User: The target is a DUF465 domain-containing protein from an Acidobacteriota bacterium.

Target sequence: MELADPEIRNILLDESDEFLGLVRQHAGFECRLEELAKMPAPTEEEWIEEIQLKKHKLVLKDQMATLIRDYRREKLAVTH

Starting nanobody, numbered sequentially: EVQLVESGGGLVQAGGSLRLSCVASGITISNSPMAWYRQPPGNERDWVATILLRVKLYADSVKGRFTVSRDNAKNTLYLQMNSLEPEDTATYYCWDIQNNIWGQGTLVTVSS

Backbone model:
């Protein structure tokens, strides 16, 4: 039975400092986005910051997905 | 040619300070997410710090001691390291997150 993405994510959180760093950076970006969303009158720079955070949060998520796919591929090669 | 080149590493006594530089060429790092990682001898790379436009994020082990910053005019990323400990000994790398480009690293050795 092939491992599901949540299972692989849990393995990587325990075994990969690279993956853990990506998760922590992503969480930091989410935290800042929540702060920006609560501002009643954001400045132009804060609007720009929000756009950039959303864009780069997606980049971090794509990197995490790549590590999950690489892990699954490596395990399939071993079991085949 | 696209490059990130770290410098400023060296031997320093515990409690000391160093400032690392990461100079980008062939790309502009203004307003892009940039990170510092470190690889202690015999271990995996560990995240140290990340900078965006206004957001600075730090690993718990370095909070209050390290400061990440950027000089857009010089296309350079910095890491100011204060109160250095022997556990900070590592090769330090800068990372352009968006383009997935790493520098070659600069060695920091902290002696007790």
């Amino acid at each position: 039975m092939e491992l599901a993405d949540p299972e692989i994510r849990n393995i990587l959180l325990d075994e990969s400092d690279e993956f853990l760093g990506l998760v922590r950076q992503h969480a930091g970006f989410e935290c800042r986005l929540e702060e920006l969303a609560k501002m009643p009158a954001p400045t132009e720079e804060e609007w720009i910051e929000e756009i950039q955070l959303k864009k780069h949060k997606l980049v971090l998520k794509d990197q995490m997905a790549t590590l999950i796919r690489d892990y699954r591929r490596e395990k399939l090669a071993v079991t085949h | 040619e696209v490059q990130l080149v770290e410098s400023g590493g060296g031997l320093v006594q515990a409690g000391g300070s160093l400032r690392l530089s990461c100079v980008a060429s062939g790309i502009t790092i203004s307003n892009s997410p940039m990170a510092w990682y470190r690889q202690p001898p015999g271990n995996e790379r560990d995240w140290v710090a990340t900078i965006l436009l206004r957001v600075k994020l730090y690993a718990d082990s370095v909070k209050g001691r390290f400061t990440v910053s950027r000089d857009n005019a010089k296309n350079t990323l910095y890491l100011q390291m204060n109160s250095l400990e022997p556990e900070d000994t590592a090769t330090y790398y800068c990372w352009d997150i968006q383009n997935n480009i790493w520098g070659q690293g600069t060695l920091v050795t902290v002696s007790s």

All structures and binding outcomes here are computed predictions, with none measured experimentally.

What does Arg54→Ser do in the binder's CDR2?

Expert: Predicted affinity rises, and this variant becomes the parent. Arg54 forms salt bridges with target Glu45 and Glu46, whereas serine hydrogen-bonds to Glu49. Binder Leu53 also gains contact with target Gln52, and binder Val55 with Phe29. A shorter side chain may let the loop settle closer, outweighing the lost charge pairing.

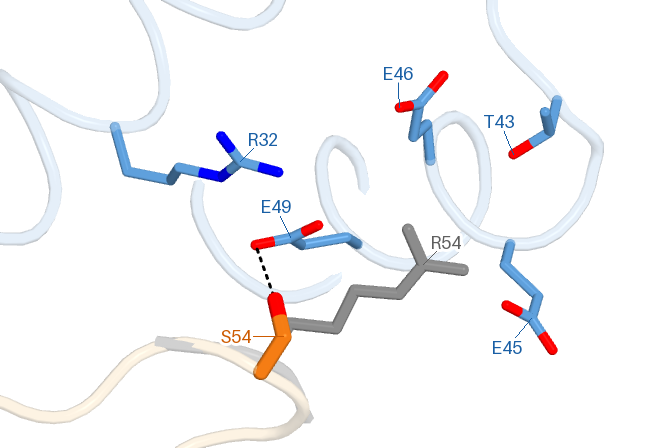
Arg54→Ser near target Glu45, Glu46 and Glu49, with the old side chain gray, the new one orange and target residues blue. Dashes in these pictures mark polar contacts in a single prediction; the discussion ignores those that don't recur across predictions.

User: What about Pro33→Leu in CDR1?

Expert: It is predicted to boost binding greatly, and the new parent carries both Ser54 and Leu33. Proline rests against target His56, while leucine also reaches Phe29 and Leu60, probably covering this hydrophobic patch more fully. Nearby contacts shift, and binder Ser54 loses its hydrogen bond to Glu49.

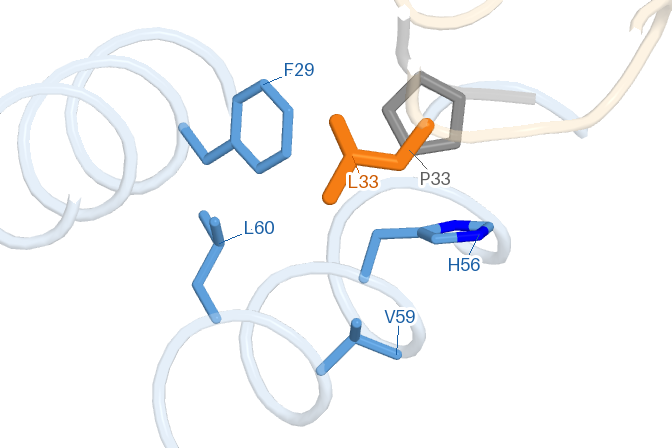
Pro33→Leu with target Phe29, His56, Val59 and Leu60.

User: And Leu33→Met?

Expert: It scores below the parent. Methionine keeps leucine's partners and adds target Val59, but binder Tyr37 loses touch with Glu18. The flexible chain may cost more to hold in place than its extra reach repays.

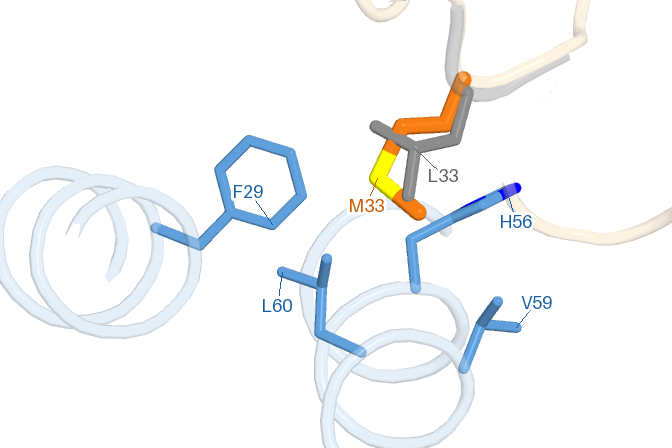
Leu33→Met with target Phe29, His56, Val59 and Leu60.

User: How does Leu52→Ala fare in CDR2?

Expert: Predicted affinity falls. Leucine nestles among target Phe29, Gln52, Leu53 and His56, and alanine retains only Phe29 and His56. Binder Val55 also loses Glu49. A methyl group seems too small to fill this space.

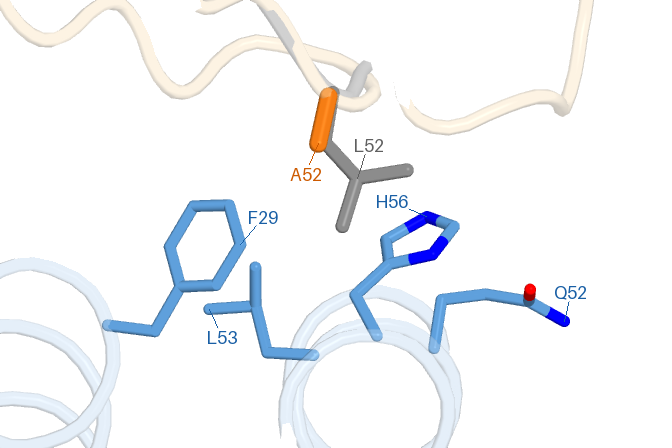
Leu52→Ala with target Phe29, Gln52, Leu53 and His56.

User: What happens with Ala35→Asp, at the end of CDR1?

Expert: This variant ranks far lower. Alanine only grazes target Gln25. Aspartate hydrogen-bonds to it, but binder Tyr37 loses its own bond to Gln25, and binder Thr50 no longer lies snugly against that residue. The replacement probably buries a charge while disturbing an existing polar network.

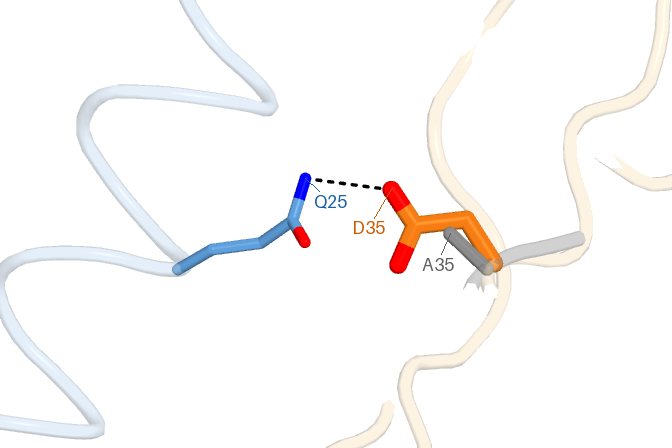
Ala35→Asp beside target Gln25.

User: And Asn31→Ser in the same loop?

Expert: It is predicted to be harmless but no real help, so the parent keeps Asn31. Asparagine merely brushes target Gln52 and His56, and serine brushes His56, suggesting that this position contributes little.

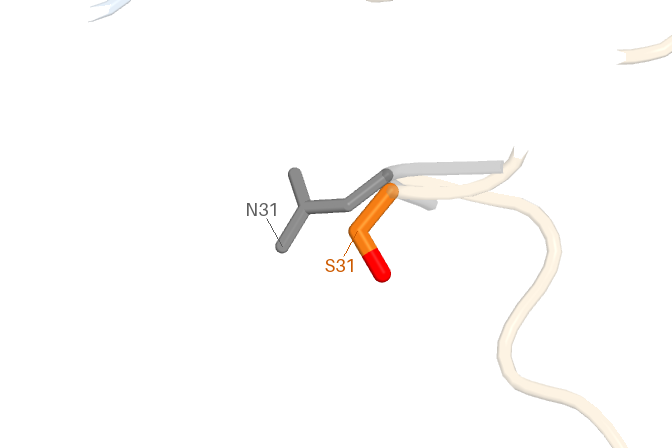
Asn31→Ser, with no target residue near enough to be drawn.

User: What does Ile97→Leu do in CDR3?

Expert: It is predicted to diminish binding. The backbone hydrogen bond to target Gln63 survives, but isoleucine's packing against Leu60 and Gln63 disappears. The side chains are isomers, so the position of the branch likely matters.

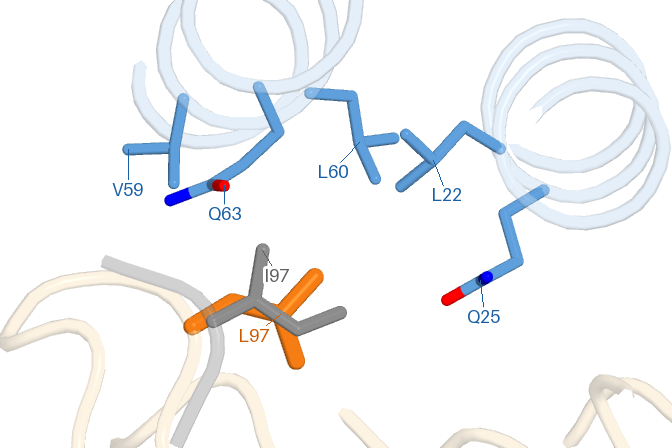
Ile97→Leu with target Leu22, Val59, Leu60 and Gln63.

User: How about Leu57→Tyr in CDR2?

Expert: Predicted affinity falls sharply. Leucine lies across target Gln25, Gly28 and Phe29, and tyrosine gives up Gln25. A new hydrogen bond from binder Gln98 to target His56 does not compensate. The larger, rigid ring may sit poorly against this stretch of helix.

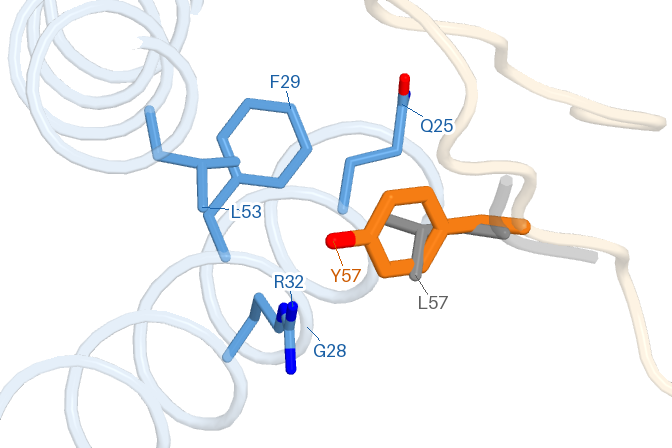
Leu57→Tyr with target Gln25, Gly28, Phe29 and Arg32.

User: What is the outcome of Leu52→Arg?

Expert: It scores far below the parent. The variant has no reliable predicted placement on the target, so its contacts cannot be described. Leucine sits against target Phe29 and Leu53, a largely nonpolar spot that plausibly cannot accommodate a long, charged side chain.

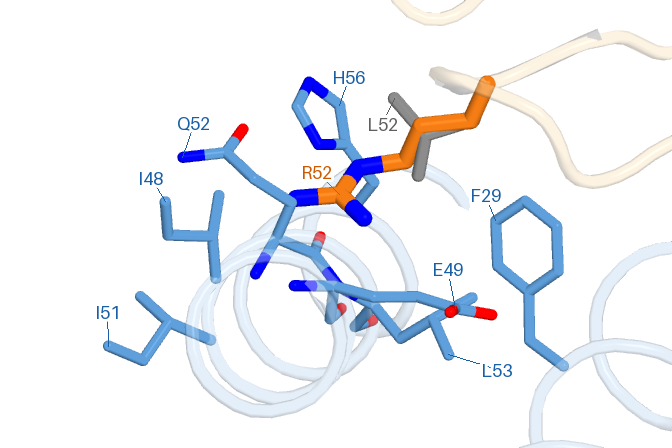
Leu52→Arg laid onto the parent's pose, with target Phe29, Gln52, Leu53 and His56.

User: And Ser54→Asn?

Expert: Predicted affinity is about unchanged, and Ser54 stays. In the current parent, serine only skims target Glu49, and asparagine finds no consistent partner. This suggests that the earlier gain owes more to removing arginine than to any bond serine makes.

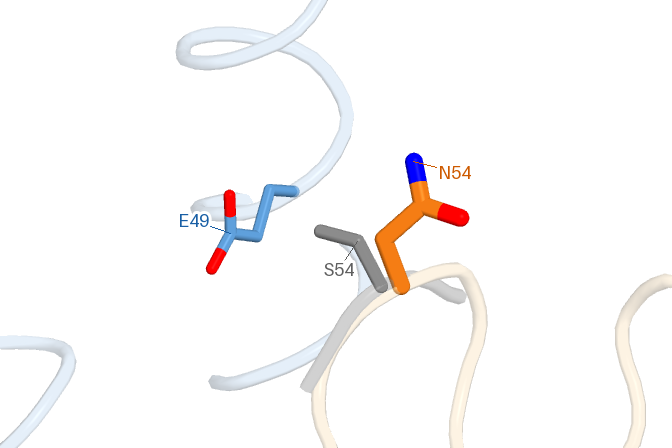
Ser54→Asn near target Glu49.

User: What does Leu33→Asp do?

Expert: The variant ranks lower. Aspartate still meets target Phe29 and His56 but loses Leu60, while binder Leu52 loses Gln52. A short, charged side chain is probably a poor cover for this hydrophobic patch.

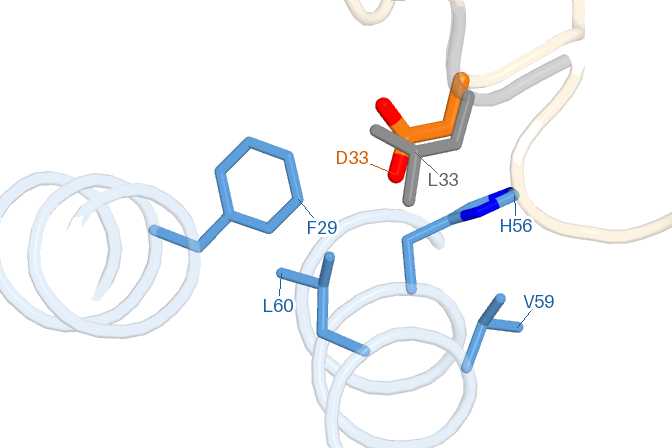
Leu33→Asp with target Phe29, His56, Val59 and Leu60.

User: How does Trp95→Phe fare in CDR3?

Expert: It is predicted to be very harmful. Tryptophan bridges target Leu22 and Gln63, whereas phenylalanine holds no lasting contact. The binder's framework residues Tyr37 and Asp46 also lose their packing against Glu18 and Asp17, respectively. The smaller ring apparently cannot span the gap.

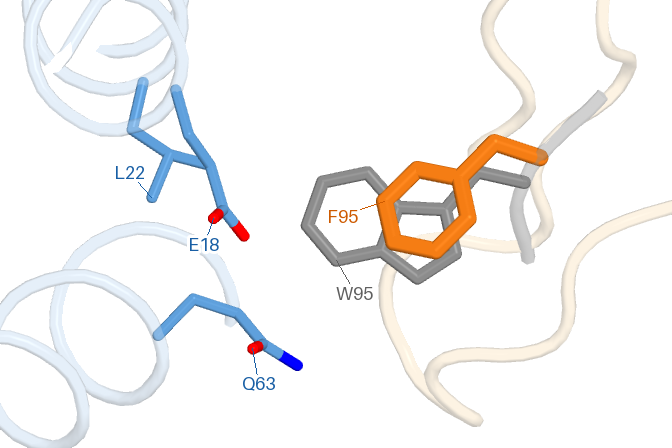
Trp95→Phe with target Glu18, Leu22 and Gln63.

User: And Trp95→Ser?

Expert: It scores far below the parent too. Serine does not maintain contact with target Leu22 or Gln63, and hydrogen bonds vanish from binder Tyr37 to Gln25 and from binder Glu44 to the Asp17 backbone. Binder Asp60 gains a salt bridge with target Arg24, to no avail. Both replacements suggest that tryptophan's bulk steadies the neighboring framework contacts.

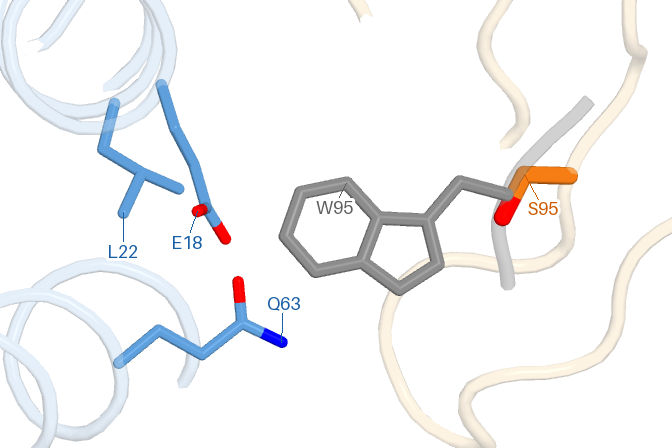
Trp95→Ser with target Glu18, Leu22 and Gln63.

User: What about Thr50→Phe in CDR2?

Expert: Predicted affinity falls steeply. Threonine sits against target Gln25 and hydrogen-bonds to it. With phenylalanine, the predicted arrangement is too uncertain to read contacts from, but the ring cannot make that bond and may crowd the site.

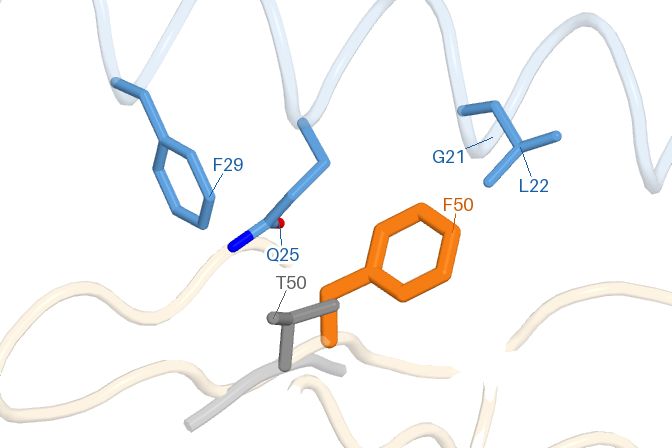
Thr50→Phe with target Gly21, Leu22, Gln25 and Phe29.

User: What happens with Leu33→Phe?

Expert: It ranks much lower. Phenylalanine touches target Phe29, His56 and Leu60 just as leucine does, but CDR3 suffers. Binder Ile97 loses Leu60 and its backbone bond to Gln63, and binder Gln98 loses Val59. The ring may wedge that loop away from the target.

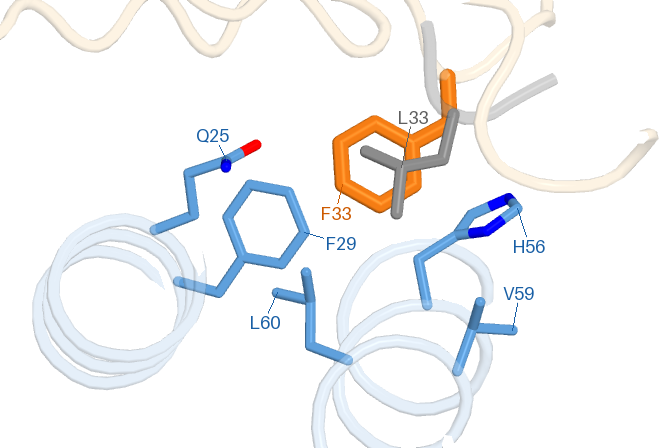
Leu33→Phe with target Gln25, Phe29, His56, Val59 and Leu60.

User: And Thr50→Leu?

Expert: It is predicted to diminish binding greatly. Leucine touches target Gln25 and adds Phe29, but the hydrogen bond to Gln25 is gone. As with phenylalanine here, a larger nonpolar group seems a poor substitute for a small polar one.

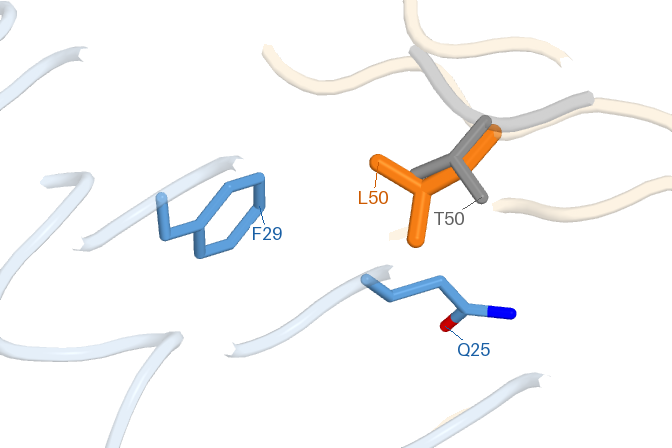
Thr50→Leu with target Gln25 and Phe29.

User: Which design ranks highest overall, and what does this target want from a binder?

Expert: The Pro33→Leu/Arg54→Ser design ranks highest, far above the start, with a moderately confident predicted interface.

Final sequence: EVQLVESGGGLVQAGGSLRLSCVASGITISNSLMAWYRQPPGNERDWVATILLSVKLYADSVKGRFTVSRDNAKNTLYLQMNSLEPEDTATYYCWDIQNNIWGQGTLVTVSS

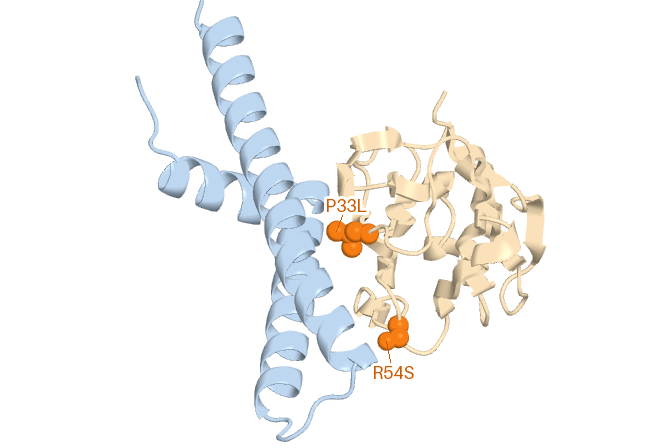
The final complex, with the target pale blue, the binder pale orange and the side chains that differ from the start as orange spheres.

The predictions favor medium-sized, branched hydrophobic side chains on the helical surface around target Phe29, His56 and Leu60, supplied by binder Leu33, Leu52, Leu57 and Ile97. Binder position 95 favors tryptophan's broad ring against target Leu22 and Gln63.

Target Gln25 appears to want neutral hydrogen-bond partners, binder Tyr37 and Thr50, with a small Ala35 alongside. Binder Trp47 also lies against this helix, though no variant tests it. At the edge, binder positions 31 and 54 accept either serine or asparagine.

The predictions argue against charges at binder positions 33, 35 and 52, arginine at 54, aromatic rings at 33, 50 and 57, and smaller side chains at 52 and 95. An added contact or salt bridge does not by itself raise predicted affinity, which seems to depend more on each side chain fitting without disturbing its neighbors.